Editing a two-helix minibinder against a rattlesnake cystatin-like protein

The target, a cystatin-like protein from Crotalus tigris, possibly a single domain of it: MMHSQMPVRSLLCALLMLPLGMPQGLVELRLSDQGVQQAAAFAVQEYNDGRQDAPSFFKKLRVVYAQSPVNFPNVYHLTIALVQTACIKRPGTTMAYVKIQQCPLFPGQPQVNCYFKITSYHGDTMSLDVQMCLDSIDTNVQWTPEHRHL

The starting design, an 80-residue minibinder: NEELKEKLLKILKKMLKMVRRMMEKFIEKFQIYMKKRKKHHHHHHEDDDEEISINFYQKMVVFLVQRDVLIFMLEIIEKV

Predicted structure:
């Protein structure tokens, strides 16, 4: 796997030319895909952790759209519909995703559509690269991923 | 060859900056669009907002894929 008979220089040239000269392939994922649902659960947890200003937890109504690059199948691009629940946050507390999903809705709260880019790593570790929600003008795009040490 | 590696890294970093700038311009253009939409329509249906979000996010994903490819290339070259 790490042992290649091809010269490293030739491999690098080929890799550099493929992405620049070819369209990037994206595959629409089934919303029932376990990987999609696991990434969505992670995204909801990250969203609630970041929303320190919100008095109650948000839960997922549904994954609206999911796709993954052909060349990076461990990367998930998710659009998730979120809604605020009646489950009140308390300082210093967290609530498990399964319990958040059981929370009743907070009446009159609109659906929030958010985009998440999630990278899955070996050992079921995940990271959030991008979070963006249309209900706010602010976008949170980290141009250099936190896990890259360059 | 260390000299070649350094030149390739510089080129890739410049391309990352270019992709970032292009994405920033796309987001700015979308923000102008949303501002106009709010000015003409004070009531939005959830279905309309969802469709707009899917369209915007799908276009933004193209820039993020380009970014990921460039980062992947940087990581490969660093290991050579």
């Amino acid at each position: 796997m790490m042992h290649s008979q091809m010269p490293v220089r030739s491999l690098l040239c080929a890799l550099l030319m493929l992405p620049l000269g070819m369209p990037q392939g994206l595959v629409e994922l089934r919303l029932s895909d376990q990987g999609v649902q696991q990434a969505a659960a992670f995204a909801v947890q990250e969203y609630n952790d970041g929303r320190q200003d919100a008095p109650s937890f948000f839960k997922k109504l549904r994954v609206v759209y999911a796709q993954s690059p052909v060349n990076f199948p461990n990367v998930y691009h998710l659009t998730i519909a979120l809604v605020q629940t009646a489950c009140i946050k308390r300082p210093g507390t967290t609530m498990a995703y399964v319990k958040i999903q059981q929370c009743p809705l907070f009446p009159g709260q609109p659906q929030v559509n958010c985009y998440f880019k999630i990278t899955s790593y070996h050992g079921d570790t995940m990271s959030l690269d991008v979070q963006m929600c249309l209900d706010s003008i602010d976008t949170n795009v980290q141009w250099t991923p936190e896990h890259r040490h360059l | 060859n260390e000299e070649l590696k350094e030149k390739l890294l510089k080129i890739l970093k410049k391309m990352l900056k270019m992709v970032r700038r292009m994405m920033e311009k796309f987001i700015e253009k979308f923000q102008i669009y949303m501002k106009k939409r709010k000015k003409h329509h004070h009531h939005h249906h959830e279905d309309d907002d969802e469709e707009i979000s899917i369209n915007f996010y799908q276009k933004m994903v193209v820039f993020l894929v380009q970014r990921d490819v460039l980062i992947f290339m940087l990581e490969i070259i660093e290991k050579v």

The site is a face of the target's β-sheet, including Tyr65, His77, Thr79, Asn113, Tyr115 and Met132, together with loops carrying Leu134 and Trp143 and a greasy stretch near the N-terminus. The binder's second helix lies across the sheet, while its first reaches the loops and the N-terminal stretch. Every structure and outcome here is computed, not measured. Each trial edits the running best, initially the starting design, and is compared with it.

Trial 1 puts alanine in place of Val61 and threonine in place of Val65, both in the second helix, and comes out far ahead in the prediction. Val61 leaned on the target's Leu26, His77 and Tyr115, whereas the alanine rests on His77. Position 65 moves from the target's Gln24 to Pro69. Less bulk at 61 may let the helix settle closer to the sheet, though the credit cannot be divided between the edits. Both are carried forward.

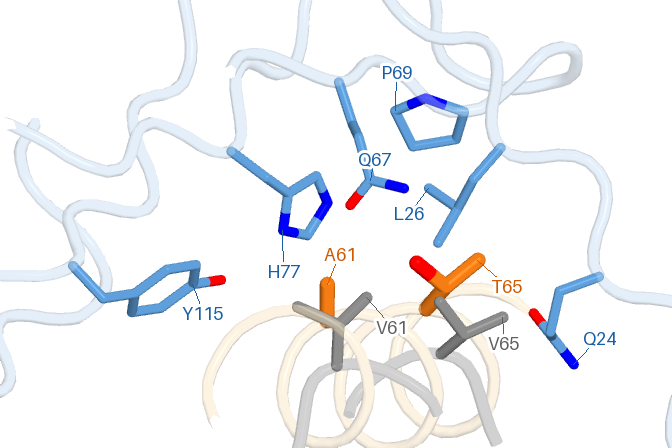
Ala61 and Thr65 near the target's Gln24, Leu26, Pro69, His77 and Tyr115, with old side chains in gray, new ones in orange and target residues in blue. In every panel, a dashed line is a polar contact in that particular model; a bond that most other predictions lack is treated as absent in the text.

In trial 2, phenylalanine in place of Tyr57 gives a far poorer predicted binder, with no reliable pose. The tyrosine, in the second helix, lay against the target's Thr79, Tyr115 and their neighbors and made hydrogen bonds to the backbone of Asn113, Met132 and Leu134. Phenylalanine lacks only the hydroxyl, which suggests that this spot needs a polar anchor. Tyrosine stays.

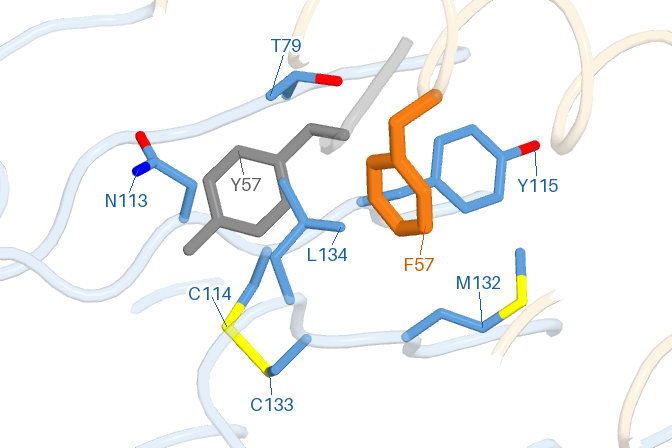
Phenylalanine in place of Tyr57, with the target's Thr79, Asn113, Tyr115, Met132 and Leu134.

Threonine in place of Glu50, trial 3, is predicted to be neutral. Early in the second helix, the glutamate formed a salt bridge with the target's Arg62, hydrogen-bonded to Gln111 and touched Val64. Threonine bonds to Asn113 instead, and the binder's Phe30 picks up the target's Ile137. The salt bridge appears replaceable, but the running best is unchanged.

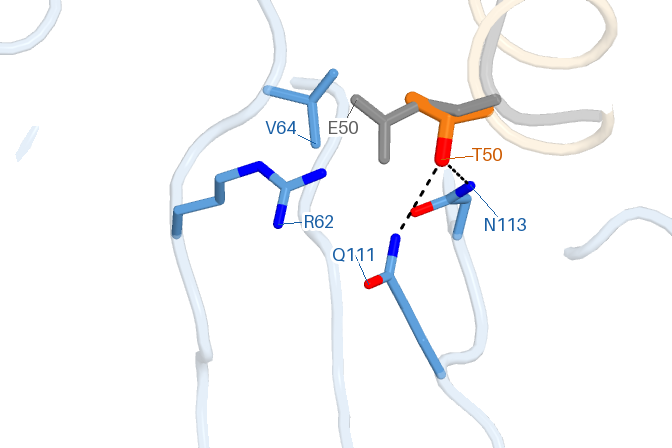
Threonine in place of Glu50, with the target's Arg62, Val64, Gln111 and Asn113.

Trial 4 combines glycine in place of Leu64 with asparagine in place of Val69, and predicted binding is weaker. Leu64 filled the space by the target's Tyr115, Lys117 and Val130, while glycine only grazes Lys117 and Trp143. Position 69 trades the target's Pro19 for Met22, and the binder's Leu16 and Val19 leave Trp143. Glycine removes packing and tends to loosen a helix, making it the likelier cause, though the asparagine may contribute. Neither is kept.

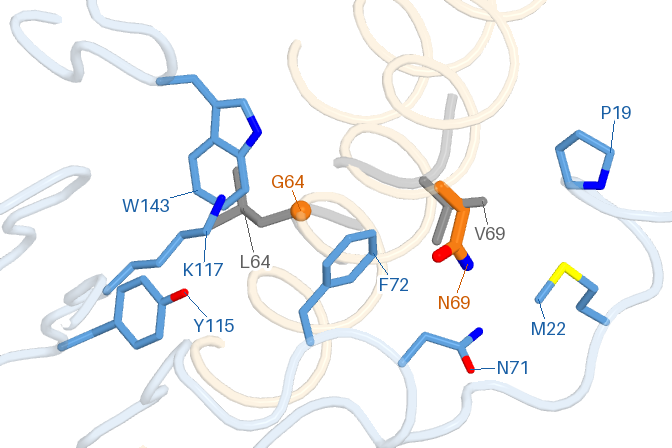
Gly64 and Asn69 near the target's Pro19, Met22, Tyr115, Lys117 and Trp143.

With asparagine in place of Gln66, trial 5 falls far behind in the prediction and yields no trustworthy pose. This second-helix glutamine only brushed the target's Gln24, so its contacts do not explain the result. Asparagine's lower preference for helices is one possible reason. The edit is dropped.

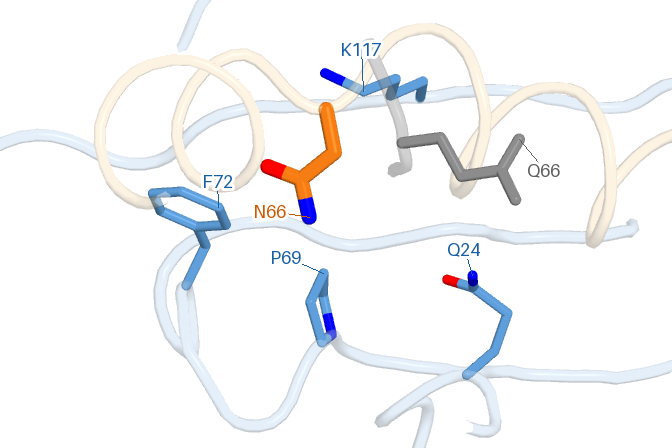
Asparagine in place of Gln66, laid onto the earlier design's pose, with the target's Gln24, Pro69, Phe72 and Lys117.

Trial 6 places glutamate at Leu16 and aspartate at Arg20, in the first helix, and comes out level in the prediction. Both original residues lay against the target's Trp143, and neither acid keeps a steady contact. The pose shifts, the binder's Val19 and Arg67 also lose their packing on that tryptophan, and its Val69 finds the target's Phe72. This patch seems to matter less than it looks. The edits are not adopted.

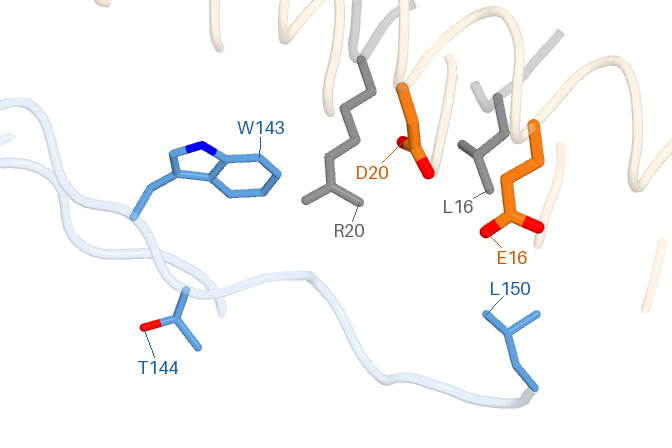
Glu16 and Asp20 near the target's Trp143, Thr144 and Leu150.

In trial 7, threonine in place of Gln31 leaves predicted binding about the same. The glutamine reached from the first helix to hydrogen-bond with the backbone of the target's Ile137, which the shorter threonine scarcely reaches. The binder's Phe30 and Phe56 now meet Ile137, perhaps compensating, although Phe56 loses Leu134. Glutamine remains.

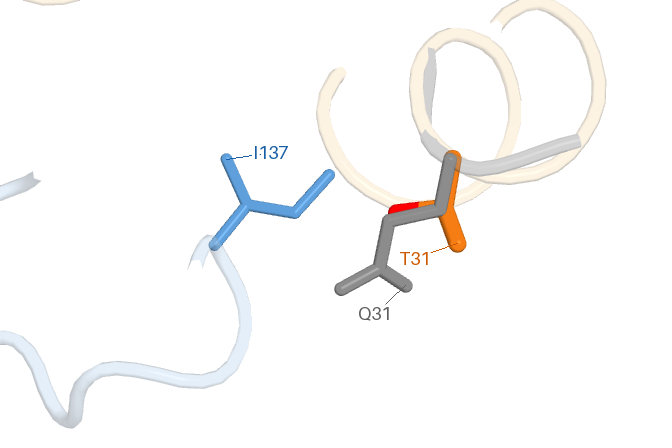
Threonine in place of Gln31, beside the target's Ile137.

Tyrosine in place of the binder's Phe72 is predicted to be neutral in trial 8. Either ring, late in the second helix, rests against the target's Phe72, which happens to share its number. The added hydroxyl finds no steady partner, and the edit is left behind.

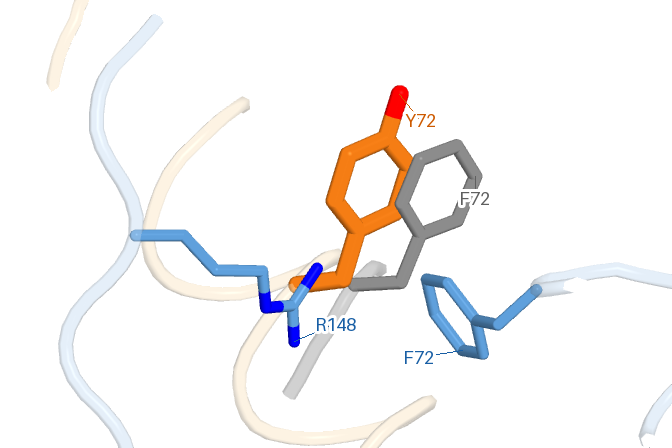
Tyrosine in place of the binder's Phe72, with the target's Phe72 and Arg148.

Trial 9, isoleucine in place of Leu8, makes little predicted difference. The leucine, early in the first helix, touched the target's Leu12, and its isomer only skims it. The binder's Phe30 and Phe56 again gain the target's Ile137. The exact fit at position 8 seems unimportant, and leucine stays.

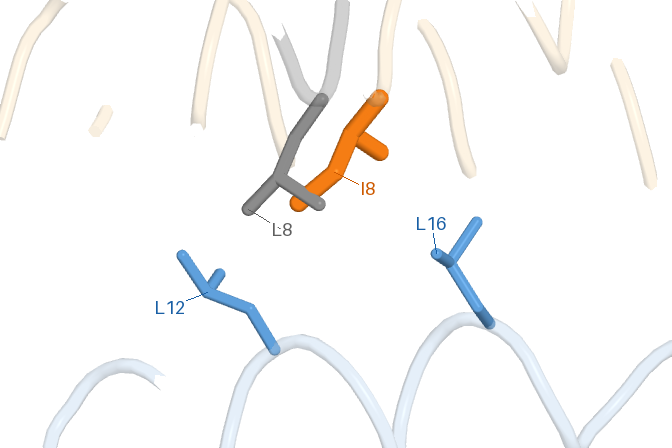
Isoleucine in place of Leu8, with the target's Leu12 and Leu16.

Methionine in place of Arg20 draws level with the running best in trial 10's prediction. Like arginine, it lays a long side chain against the target's Trp143, although the binder's Leu16 and Val19 lose that ring. Together with trial 6, this suggests that position 20 needs no positive charge. The edit is not kept.

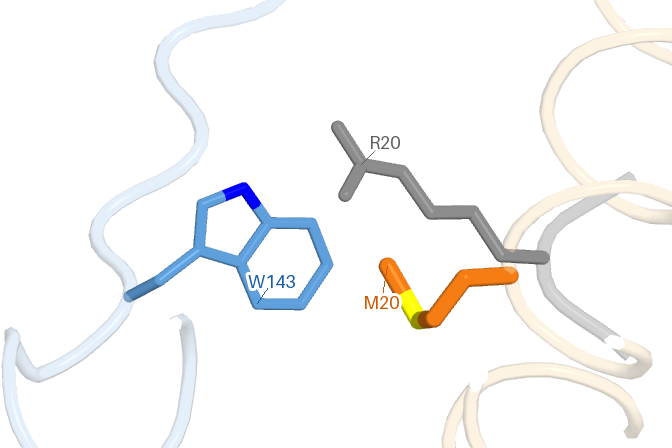
Methionine in place of Arg20, beside the target's Trp143.

Trial 11 puts histidine in place of Tyr57 and gives a better predicted binder. Where tyrosine reached toward the backbone of the target's Asn113, Met132 and Leu134, histidine sits among Tyr65, His77, Leu78 and Tyr115 and hydrogen-bonds to Gln67 and Thr79. Its compact ring, with nitrogens that can donate and accept hydrogen bonds, appears well matched to this partly polar part of the sheet. The binder's Ile27, Phe30 and Ser53 also gain packing on the target's Met132, Ile137 and Asn113 respectively, while its Glu50 loses the bond to Gln111. His57 joins Ala61 and Thr65 in the running best.

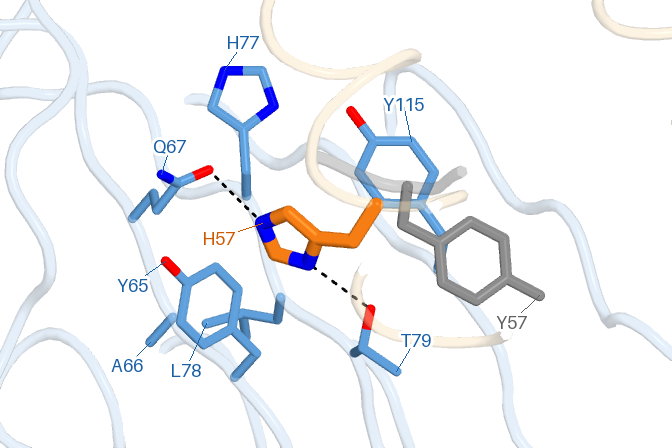
Histidine in place of Tyr57, with the target's Tyr65, Gln67, His77, Leu78, Thr79 and Tyr115.

In trial 12, leucine in place of His57 is predicted to be strongly deleterious. The bonds to the target's Gln67 and Thr79 vanish and the pose shifts. Leucine occupies much of tyrosine's former spot, by Asn113, Tyr115, Met132 and Leu134, but cannot make its hydrogen bonds. As with phenylalanine, nonpolar packing alone seems insufficient here. Histidine stays.

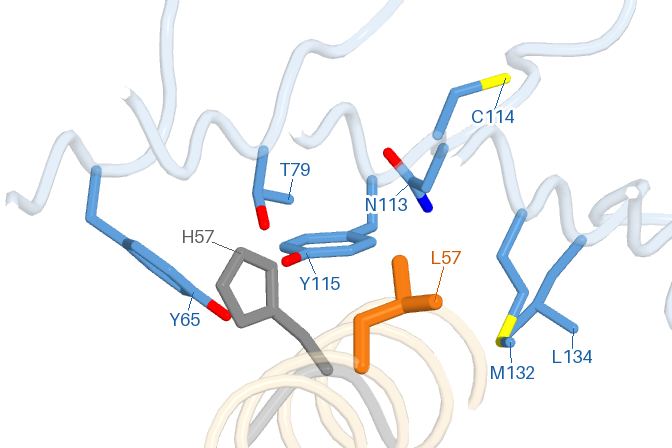
Leucine in place of His57, the old binder laid onto the new pose, with the target's Tyr65, Thr79, Asn113, Tyr115, Met132 and Leu134.

Trial 13 pairs phenylalanine in place of Tyr33 with alanine in place of the binder's Phe72, and predicted binding is essentially unchanged. Position 33, in the first helix, has no lasting target contact either way. Even alanine still touches the target's Phe72, so a ring at binder position 72 looks optional. Neither edit goes forward.

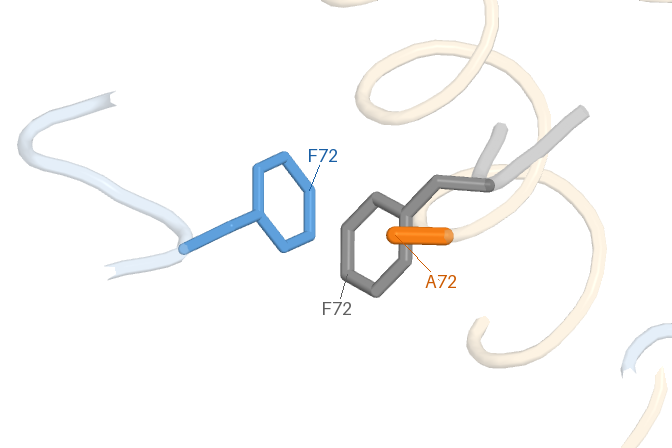
Alanine in place of the binder's Phe72, beside the target's Phe72.

With tryptophan in place of Phe56, trial 14 comes out behind in the prediction. The phenylalanine, in the second helix, nestled among the target's Tyr115, Met132, Leu134 and Ile137. Tryptophan keeps Met132 and Leu134 but loses the others, and the binder's Phe30 also comes off Ile137. The larger ring probably fits this hydrophobic hollow less well, and it is discarded.

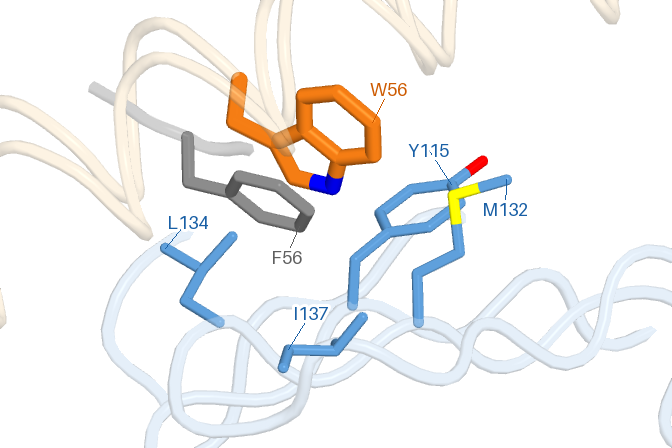
Tryptophan in place of Phe56, with the target's Tyr115, Met132, Leu134 and Ile137.

Trial 15 brings asparagine in place of Glu46 and phenylalanine in place of His57, and predicted binding is far weaker, with no dependable pose. Glu46 hardly touched the target's Gln111, whereas His57 was bonded to Gln67 and Thr79. Since phenylalanine at 57 had a similar effect alone in trial 2, it is the likely cause. Both edits are dropped.

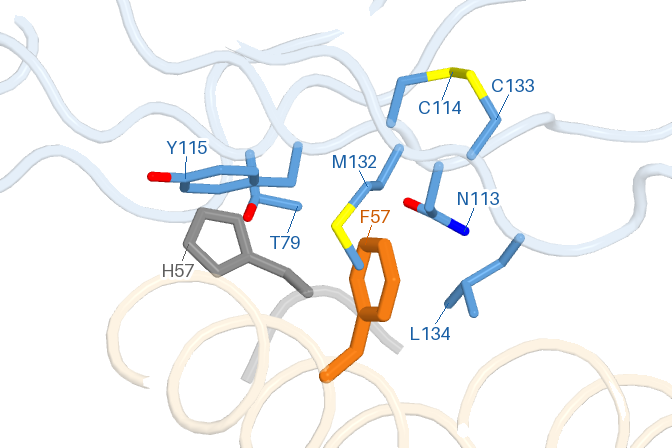
Phenylalanine in place of His57, with the target's Thr79, Asn113, Tyr115, Met132 and Leu134.

Threonine in place of Val69 is predicted to be neutral in trial 16. The valine now lies against the target's Phe72, and the similarly shaped but more polar threonine just brushes it. Tolerance of a polar residue here fits the suspicion that glycine was the trouble in trial 4, without proving it. Valine remains.

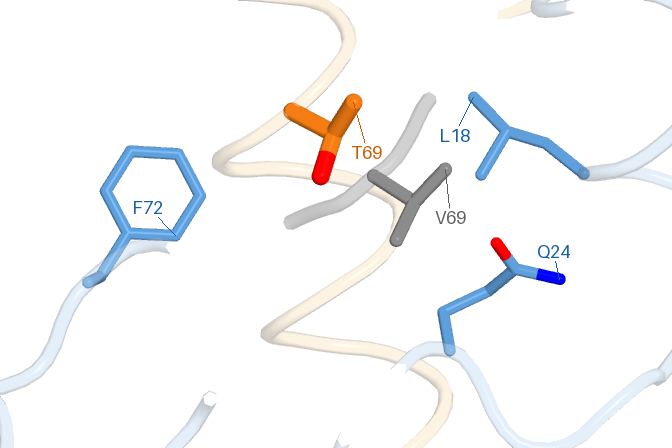
Threonine in place of Val69, with the target's Leu18, Gln24 and Phe72.

Trial 17 puts phenylalanine in place of Leu74 and leucine in place of Val80, and ends about even in the prediction. Near the end of the second helix, Leu74 grazed the target's Leu150, while phenylalanine settles against Pro145. Position 80, at the tail, stays clear of the target. The binder's Arg67 gains a salt bridge to the target's Asp129, but its Asp68 comes close to the same negative charge, perhaps offsetting that. The running best stands.

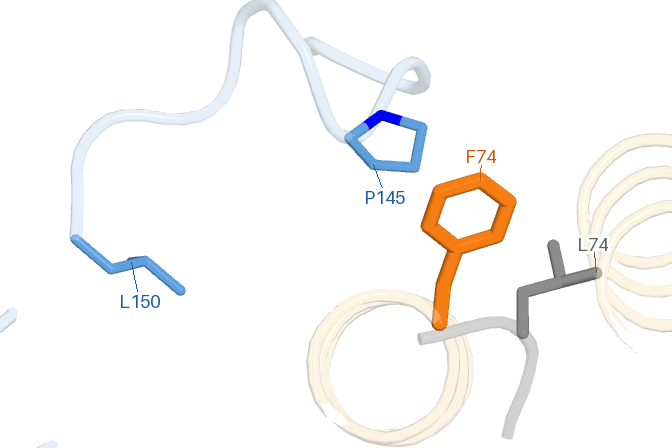
Phenylalanine in place of Leu74, with the target's Pro145 and Leu150.

Leucine in place of Ala61 and glutamate in place of Asp68 make trial 18 a much poorer predicted binder. Position 61 keeps the target's His77 but exchanges Leu26 for Tyr115. Glutamate preserves the salt bridge to the target's Lys117 and loses Phe72. The pose shifts, and the binder's Phe56 comes away from Tyr115. Crowding at 61 would agree with trial 1, but that position was never edited alone. Neither edit is kept.

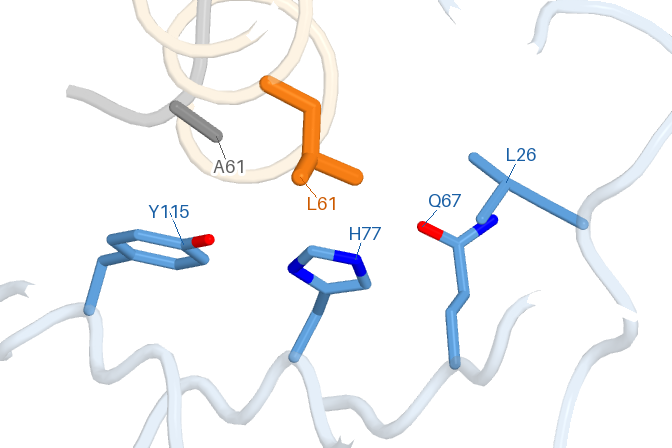
Leucine in place of Ala61, with the target's Leu26, Gln67, His77 and Tyr115.

In trial 19, valine in place of Lys13 and leucine in place of Gln31 come out far behind in the prediction. Position 13 has no steady target contact before or after. Leucine gives up glutamine's hold on the target's Ile137 and lands on Met132. The pose shifts, with the binder's Glu24, Ile27 and Glu28 meeting Trp143 instead of its Leu16, Arg20 and Met23. Threonine lost the same hydrogen bond harmlessly in trial 7, so the cause may instead be a greasy residue favoring another pose, or the valine. Both are discarded.

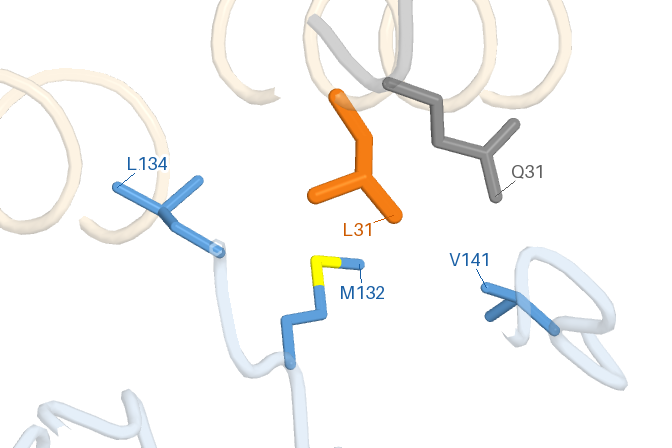
Leucine in place of Gln31, the old binder laid onto the new pose, with the target's Met132, Leu134 and Val141.

The overall best is the design from trial 11, carrying His57, Ala61 and Thr65. It has a confidently modelled interface and is a far better predicted binder than the start.

Its sequence: NEELKEKLLKILKKMLKMVRRMMEKFIEKFQIYMKKRKKHHHHHHEDDDEEISINFHQKMAVFLTQRDVLIFMLEIIEKV

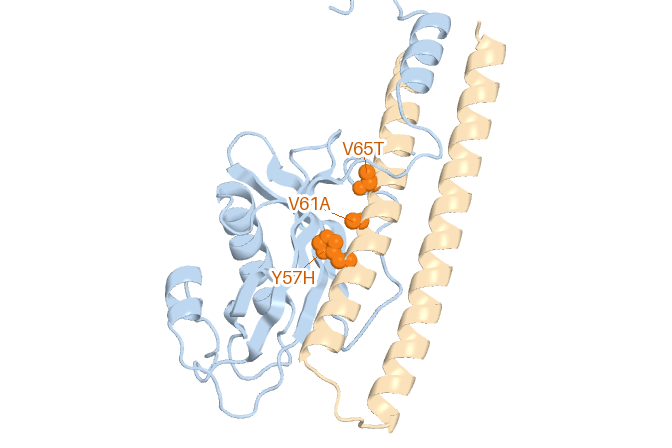
The whole final complex, with the target in pale blue, the binder in pale orange and side chains that differ from the start as orange spheres.

The predictions favor a binder whose second helix fits closely across the target's sheet. Binder position 57 needs a ring that can hydrogen-bond, with histidine, reaching the target's Gln67 and Thr79, preferred over tyrosine. Phenylalanine suits position 56, in the hollow by the target's Met132 and Leu134. Small alanine at 61 with threonine at 65, and leucine at 64 against the target's Tyr115 and Val130, are also favored, though that evidence comes from paired edits. Gln66 is worth keeping for reasons its contacts do not reveal, and binder positions 8, 16, 20, 50, 69, 72 and 74 tolerate at least some change. The predictions argue against purely nonpolar residues at 57, tryptophan at 56 and asparagine at 66, and, less certainly, against bulk at 61, glycine at 64 and leucine at 31.